Recognition of a bacterial polyketide cyclase/dehydrase by a nanobody

The target was a bacterial protein of the polyketide cyclase/dehydrase family, possibly a single domain of a longer chain. Its site combined a polar loop with a largely hydrophobic surface formed by strands and helical segments. The binder was a nanobody (VHH) of 114 residues, numbered sequentially rather than by an antibody scheme. All structures were modeled, and the effects on binding are estimates that have not been tested by experiment.

Target sequence: MKSYESSATINATPAQVWAVLTDGANWPNWDSGVTKVEGGIEPGAKIRVTSAASPDRTFPVKVTAMTPHSGMTFSGGMPLGLFRGVRTYTLSSTSDSVTEFRMREEYTGLMLPLIWKSMPDLQPSFDQFASGLKKRVEGGA

Starting nanobody: DVQLQESGGGLVQAGGSLRLSCAASGSVDSFAILGWWRQAPGKEREFVARIVYAFGRNLADSVKGRFTISIDSAENTLALQMNRLKPEDTAVYYCFALLLKRYWGQGTQVTVSS

A model of the two together, with the target as the first chain:
């Protein structure tokens, strides 16, 4: 199984983190590594995400699970089982005012060996999202 | 089946520029990998540049800073902008696409005169 993961300890409540995390339209306005989000992040929604790493391709994803203040799951990829990425965002409270944020993406599919071998290292962009979220939430925005 | 057709090759002086295009019979947005390989006389085919799904792009070290790979979804084409060309860049350039299998174009000749 191939995956990427990042995390951050955020000095805020899960509700405060959740509000920033689910406001997809404003992801480009903080250091998320995302330049555009088309559509609202809501259960069952199909949205389009454009990352700075691949600016000429808009990436469609589906919001497959969403539990307020706790987590959400995005699923995207290619049809017919060729390639799929499932990204899970989780929030867990360690105290009344501290939230542990985790973002993990797991990749599957028939073409995974070729895609994985050819893809650039995504760890910096995963780390950027986690640290950017922390800065945005803690900065009072 | 996917058909790939390159264009834009030709003769250019060292230091010059060329832009290659690759038209695909399927949507360029649907391929897992799109790229360019090249083959110089007497050498094996070598990697030049590729776009990997929505994750990013890789270029060979020998062309970094000089070549740019891009997709034009409106024209349904893959492009290779080649700047500051050197005689060592002389080769047949092949468009490449990966979906269910590997697809190759017929190739377009790029010749860089010293």
């Amino acid at each position: 199984m191939k995956s990427y993961e990042s995390s951050a300890t955020i000095n805020a409540t899960p509700a405060q983190v959740w509000a920033v995390l689910t406001d997809g339209a404003n992801w480009p306005n903080w250091d998320s590594g995302v330049t555009k989000v088309e559509g609202g992040i809501e259960p069952g929604a199909k949205i389009r995400v454009t990352s700075a790493a691949s600016p000429d391709r808009t990436f469609p994803v589906k919001v497959t699970a969403m539990t307020p203040h706790s987590g959400m799951t995005f699923s995207g990829g290619m049809p017919l089982g060729l390639f799929r990425g499932v990204r899970t965002y989780t929030l867990s409270s360690t105290s009344d005012s501290v939230t542990e944020f985790r973002m993990r993406e797991e990749y599957t599919g028939l073409m995974l060996p070729l895609i994985w071998k050819s893809m650039p290292d995504l760890q910096p962009s995963f780390d950027q999202f986690a640290s950017g979220l922390k800065k945005r939430v803690e900065g009072g925005a | 089946d996917v058909q790939l057709q390159e264009s834009g090759g030709g003769l250019v002086q060292a230091g010059g520029s060329l832009r290659l295009s690759c038209a695909a019979s399927g949507s360029v947005d649907s391929f897992a990998i799109l790229g360019w390989w090249r083959q110089a006389p007497g050498k094996e085919r070598e990697f030049v540049a590729r776009i990997v799904y929505a994750f990013g792009r890789n270029l060979a070290d020998s062309v970094k800073g000089r070549f740019t790979i891009s997709i034009d979804s409106a024209e349904n084409t893959l492009a290779l902008q080649m700047n500051r060309l050197k005689p060592e860049d002389t080769a047949v350039y092949y468009c490449f696409a990966l979906l269910l299998k590997r697809y190759w174009g017929q190739g377009t000749q790029v010749t860089v005169s010293s």

In the starting model, the binder's CDR1 and CDR2 loops and framework residue I71 made backbone hydrogen bonds with the target's loop at D56 and R57. CDR2 placed Y53 and F55 among hydrophobic target side chains, while CDR3 lay against target L82, M111 and L114. Each variant was made from the reference, the best design up to that point, and compared with it. Substitutions always denote binder residues.

The first variant, A32→R/L98→R, came out far behind in the prediction. A32 in CDR1 had rested against target M78, M111 and I115, and L98 in CDR3 against M111 and L114. With the arginines, no binding pose could be assigned with confidence. Long, charged side chains probably fitted poorly on this nonpolar patch, especially in the space left by an alanine.

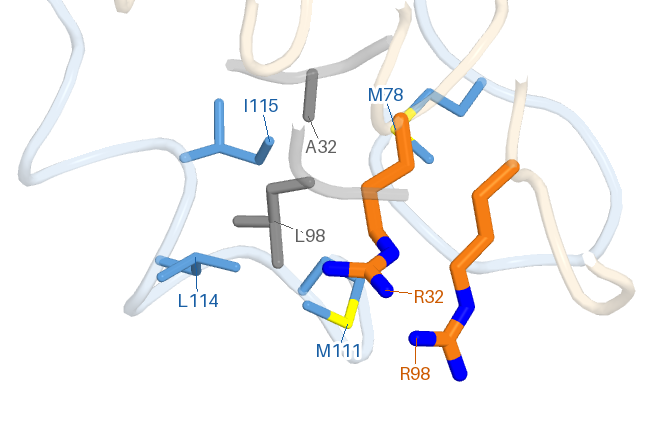
A32→R/L98→R near target M78, M111, L114 and I115, with old side chains in gray, new ones in orange and target residues in blue. In every panel, a dashed line is a polar contact in that particular model; the text goes by what most predictions agree on, which may be fewer bonds.

R50→S/G56→Y/L98→Y was strongly disfavored by the calculation. In CDR2, R50 had lain against target S118 and G56 had grazed A53, S54 and P120, while L98 had covered M111 and L114. The variant had no reliable pose. A tyrosine in place of glycine may have crowded the target or strained the loop, although the other substitutions could also have been responsible.

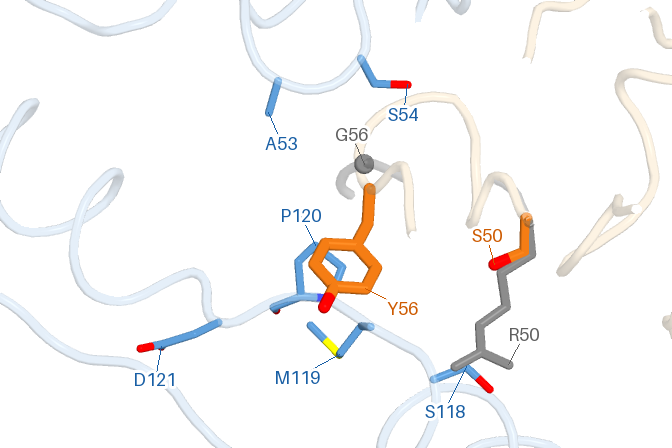
G56→Y and R50→S, laid onto the reference pose, near target A53, S54, S118 and P120.

With F31→Q/R50→M, predicted affinity was much lower. F31 in CDR1 had formed a backbone hydrogen bond with target R57, and R50 had touched S118. The model no longer settled on a binding arrangement. Glutamine can make the same backbone bonds as phenylalanine, so the contacts offered no clear explanation.

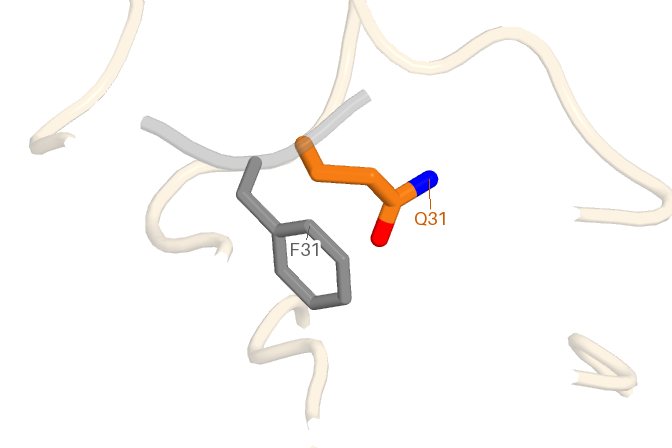
F31→Q, with no target residue close enough to be drawn.

The calculation placed Y53→V/G56→I/R102→F far behind the reference. Y53 had packed against target F59, G77, M78 and F83, with hydrogen bonds to R57 and the backbone of G77. G56 and the CDR3 residue R102 had made only marginal contact. No dependable pose remained. Valine has neither the reach nor the hydroxyl group of tyrosine, which made position 53 a likely, though unproven, source of the loss.

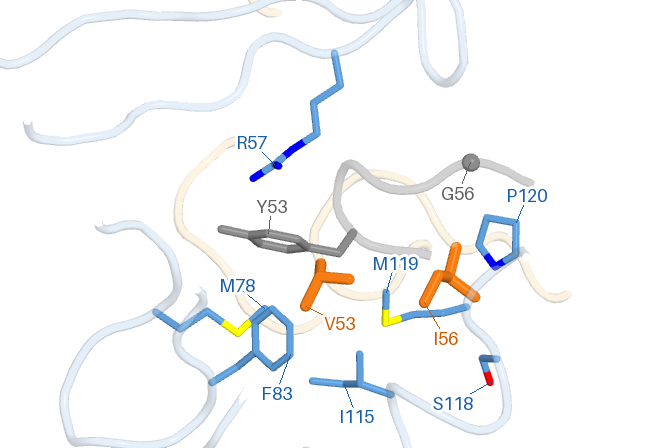
Y53→V and G56→I among target R57, M78, F83, I115 and P120.

L98→E/K101→G/R102→K, all in CDR3, came out ahead in the prediction. E98 kept the leucine's contact with target L114 but not with M111. Position 101 had no steady contact before or after, and K102 gave up the arginine's faint touch on L114. Elsewhere, binder D29 gained a salt bridge to target R57, I33 met L114 and V52 met I115, while F31 lost its hydrogen bond and A32 left M78 and M111. Glutamate can lay its methylene groups against a leucine while leaving its charge in water, which may explain how it was accommodated. The gain could not be traced to one substitution, and all three were carried into the new reference.

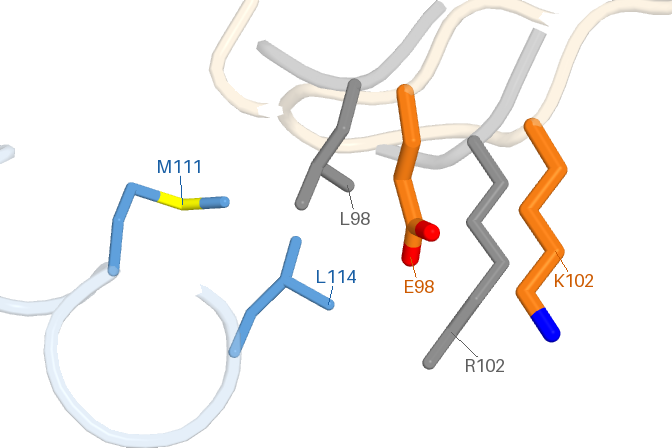
L98→E and R102→K beside target M111 and L114.

Predicted affinity fell steeply with V28→D/V52→N. V28 in CDR1 had been hydrogen-bonded through the backbone to target R57, and V52 in CDR2 had nestled against I115, S118 and M119. The variant's placement was uncertain. Asparagine is close to valine in size, but its amide needs hydrogen-bond partners that this mostly nonpolar spot probably could not supply.

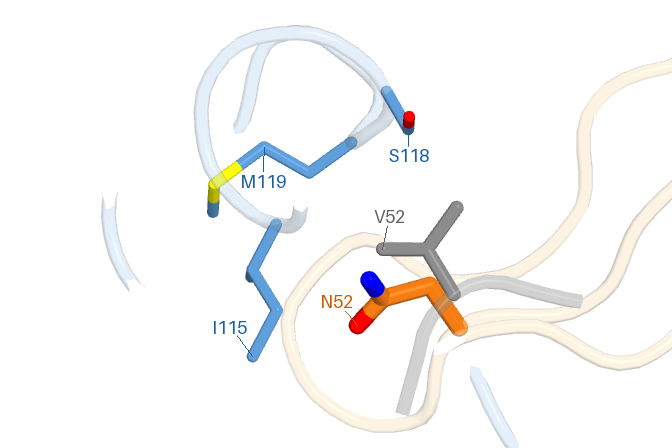
V52→N, laid onto the reference pose, against target I115, S118 and M119.

A32→V/I33→L/E98→D was heavily disfavored by the calculation. A32 had contacted target I115, and both I33 and E98 had contacted L114, but the variant yielded no trustworthy complex. Each substitution was chemically conservative, adding bulk, moving a branch point or shortening an acid. Their combined cost suggested that shape mattered along this helical surface as well as chemical class.

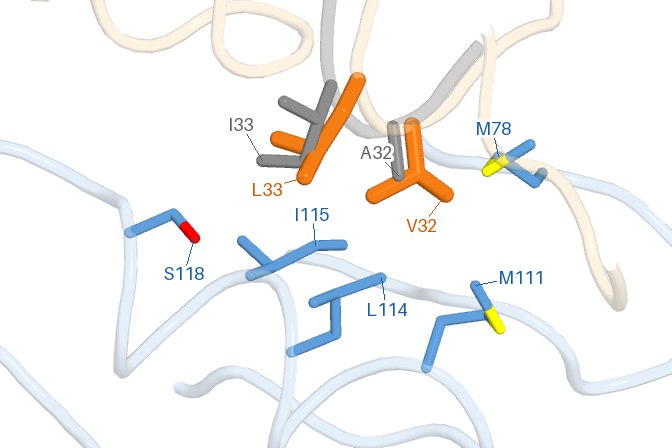
A32→V and I33→L near target M78, M111, L114 and I115.

The CDR2 variant A54→I/G56→P fell well behind in the prediction. I54 kept the alanine's contact with target F59 and added a backbone hydrogen bond to S54, and P56 pressed on A53 and P120, which glycine had only brushed. Binder Y53, however, lost its contact with F59. The added contacts evidently brought no net benefit, perhaps because the bulkier isoleucine or the rigid proline disturbed the seating of the loop.

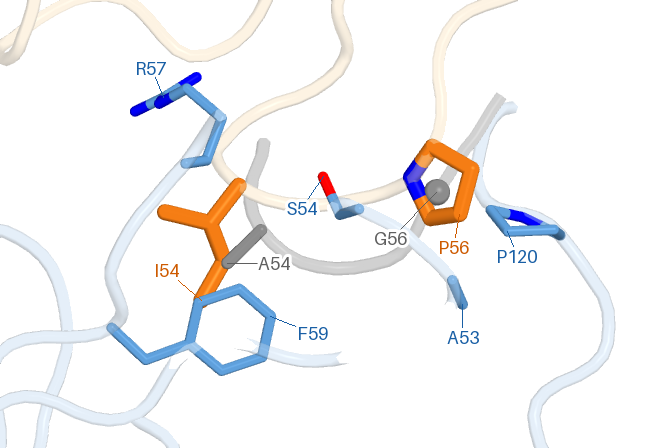
A54→I/G56→P near target A53, S54, F59 and P120.

D29→L/R50→N/A54→V left predicted affinity about the same. L29 exchanged the salt bridge with target R57 for packing and a backbone hydrogen bond to that residue. N50 no longer reached S118, and V54 stayed on F59. Binder F31 regained its bond to target R57, Y53 packed against the same arginine, and the binder's own R57 met target P55. Gains and losses may have canceled, but neither the salt bridge from D29 nor the arginine at 50 appeared indispensable. The substitutions were not carried forward.

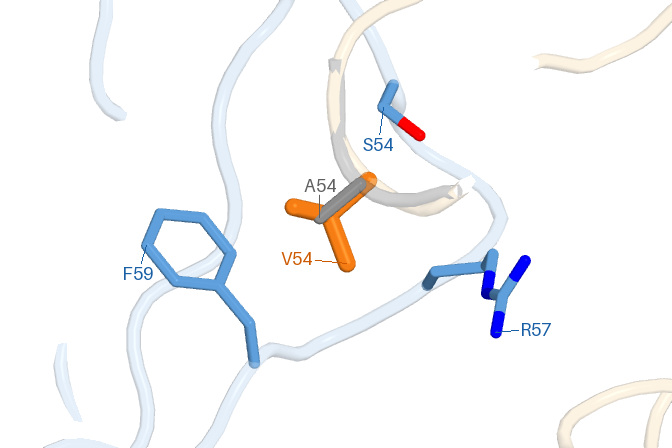
A54→V beside target S54, R57 and F59.

The calculation favored S30→G/A32→P in CDR1. Position 30 remained at the fringe of target M78, whereas P32 kept the alanine's contact with I115, reached M78 and took part in a backbone hydrogen bond with target R57. Binder F31 also bonded to that arginine, N58 bonded to the backbone of target S118, and L100 packed against L82. The D29 salt bridge and a contact between binder L99 and target M78 were lost. Proline offers a compact nonpolar ring and restricts the backbone, so it may have held CDR1 in a suitable shape, possibly helped by the freedom of the nearby glycine. The pair was adopted, and this variant became the reference.

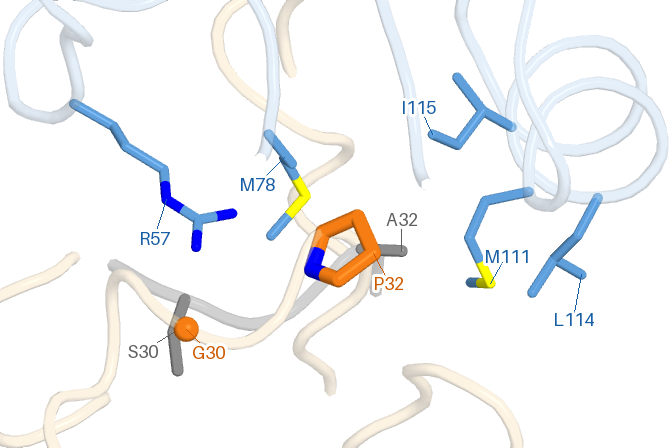
S30→G/A32→P near target R57, M78, M111 and I115.

For Y53→F/A54→I/N58→D, predicted affinity was far lower. Y53 and A54 had both lain on target F59, and Y53 and N58 had hydrogen-bonded to the backbone at G77 and S118, respectively. No convincing pose was found. Phenylalanine lacks the tyrosine hydroxyl and aspartate lacks the asparagine's amide donor, so both bonds may have been forfeited. Isoleucine at 54 had also featured in an earlier large loss.

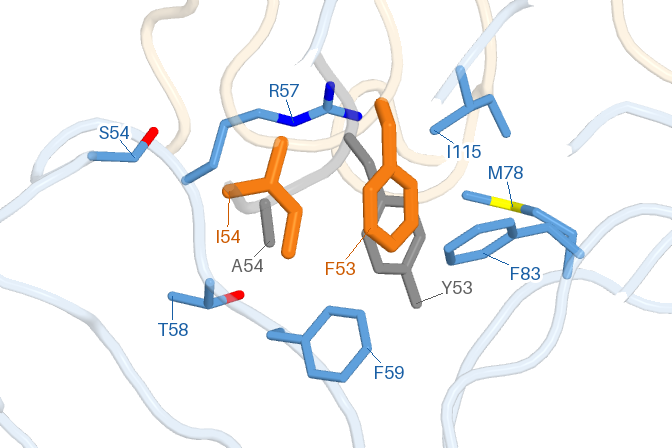
Y53→F and A54→I near target R57, F59, M78 and F83.

P32→A/A54→Q/E98→L, which restored two starting residues, came out far behind in the prediction. A32 still touched target M78 and I115 but lacked the proline's backbone bond to R57. Q54 remained on F59, and L98 recovered M111 alongside L114. The hydrogen bonds from binder F31 to target R57 and from N58 to S118 disappeared. This was consistent with proline organizing the interface, although the glutamine or leucine could have contributed to the decline.

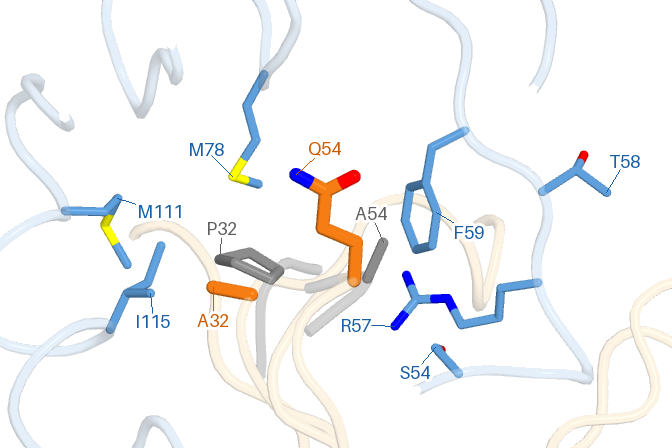
P32→A and A54→Q near target R57, F59, M78 and I115.

D29→P/F31→S was disfavored by the calculation. D29 had only skimmed target R57, F59 and M78, whereas P29 made a backbone hydrogen bond to R57. S31 preserved the phenylalanine's bond to that residue, but binder V28 lost its own. The hydrogen bonding had thus shifted along CDR1, and the added proline or the missing aromatic ring may have left the loop in a less suitable shape.

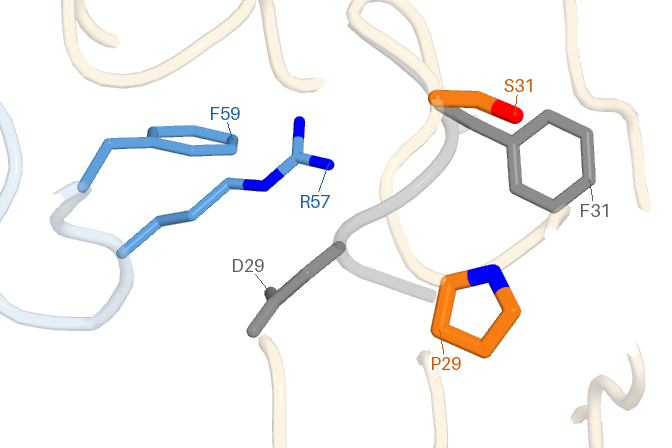
D29→P/F31→S beside target R57 and F59.

The prediction put D29→P/L34→T/F55→M a long way behind. D29 and L34 in CDR1 had been peripheral, but F55 had sat among target F83, Y107, I115, M119 and L122. The variant could not be positioned reliably. Methionine is hydrophobic but flexible and narrower than a phenyl ring, and it may have filled this pocket poorly. The CDR1 substitutions could have added to the loss.

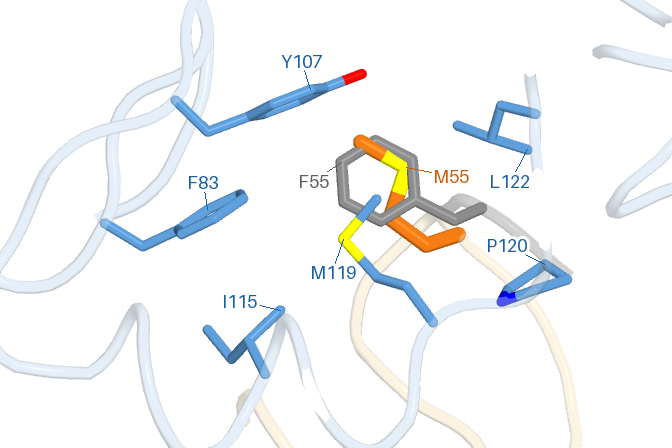
F55→M among target F83, Y107, I115, M119 and L122.

F31→V/L34→Y/G56→N had a much lower predicted affinity. F31 had supplied a backbone bond to target R57, while L34 and G56 had made only glancing contact with the target. The modeled complex was ill defined. These contacts explained little, and an effect on loop conformation was plausible, since every variant altering F31 or G56 had fallen behind.

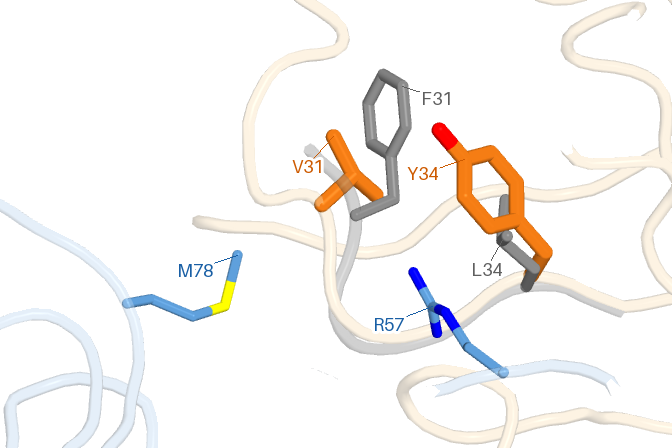
F31→V and L34→Y, laid onto the reference pose, near target R57 and M78.

The calculation strongly disfavored P32→K/I51→N. P32 had linked target R57 with the M78 and I115 surface, and I51 in CDR2 had lightly touched R57. No credible pose emerged. Lysine removed the ring constraint and brought a charge to a nonpolar patch, much as arginine had at this position, while asparagine may have weakened packing within the nanobody.

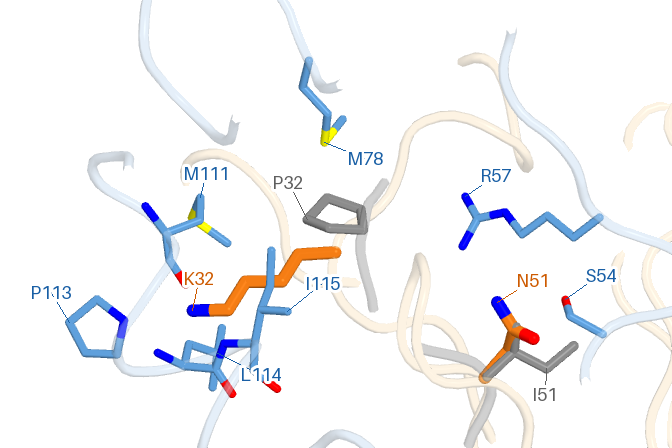
P32→K/I51→N, laid onto the reference pose, near target R57, M78 and I115.

D29→E/P32→G also trailed far behind in the prediction. D29 had made little contact, whereas P32 had both bonded to target R57 and packed against M78 and I115. The binding arrangement was again unresolved. Glycine offers no side chain for packing and loosens the backbone, which made it a likelier cause than the lengthened acid.

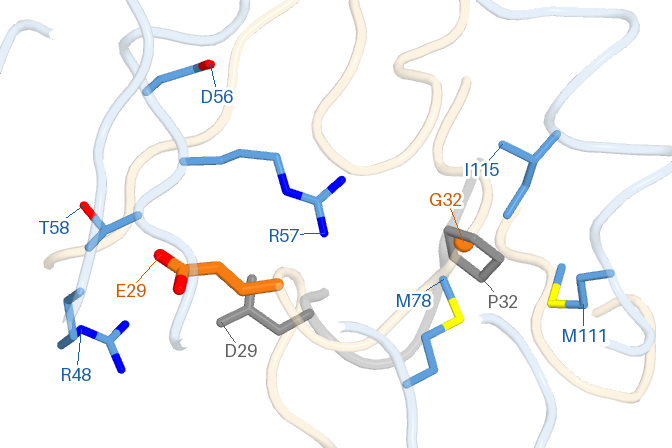
D29→E/P32→G near target D56, R57, M78 and I115.

The best design overall combined S30→G/A32→P with L98→E/K101→G/R102→K. Its predicted affinity was much higher than that of the starting nanobody, and its interface was modeled with moderate confidence.

Final nanobody: DVQLQESGGGLVQAGGSLRLSCAASGSVDGFPILGWWRQAPGKEREFVARIVYAFGRNLADSVKGRFTISIDSAENTLALQMNRLKPEDTAVYYCFAELLGKYWGQGTQVTVSS

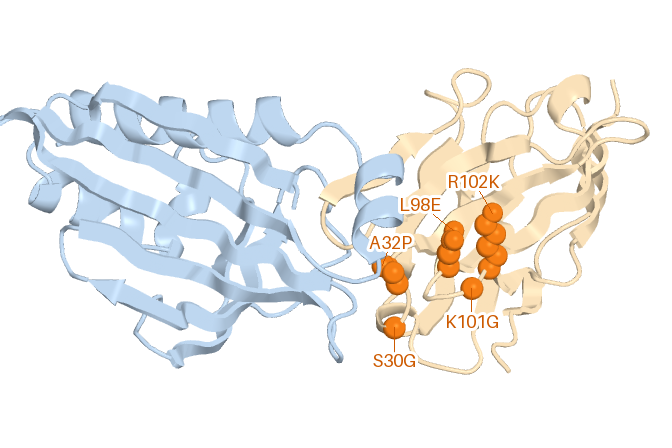
The final complex, with the target in pale blue, the binder in pale orange and side chains that differ from the start as orange spheres.

Against this target, the predictions favored a hydrophobic CDR2 core supported by backbone hydrogen bonds. Binder Y53 supplied a ring for target F59, M78 and F83 and a hydrogen bond to G77, F55 filled the pocket bounded by F83, Y107, I115, M119 and L122, and nonpolar V52 lay against I115 and M119. Binder V28, F31, P32, Y53 and I71 made backbone bonds with the target's D56–R57 loop, binder R57 paired with target D56, and N58 bonded to the backbone of S118. On the flank, I33 and E98 met target L114, and L100 met L82.

The calculations preferred a compact nonpolar residue at binder position 32, with proline in the best design, along with alanine or valine at 54, glycine at 56 and phenylalanine at 31. Positions 29 and 50 showed some latitude. They weighed against variants with a positive charge or glycine at 32, a polar residue at 52, larger side chains at 54 or 56, or replacements for Y53 and F55. Because substitutions were always made in groups, these preferences remained inferences about the individual positions.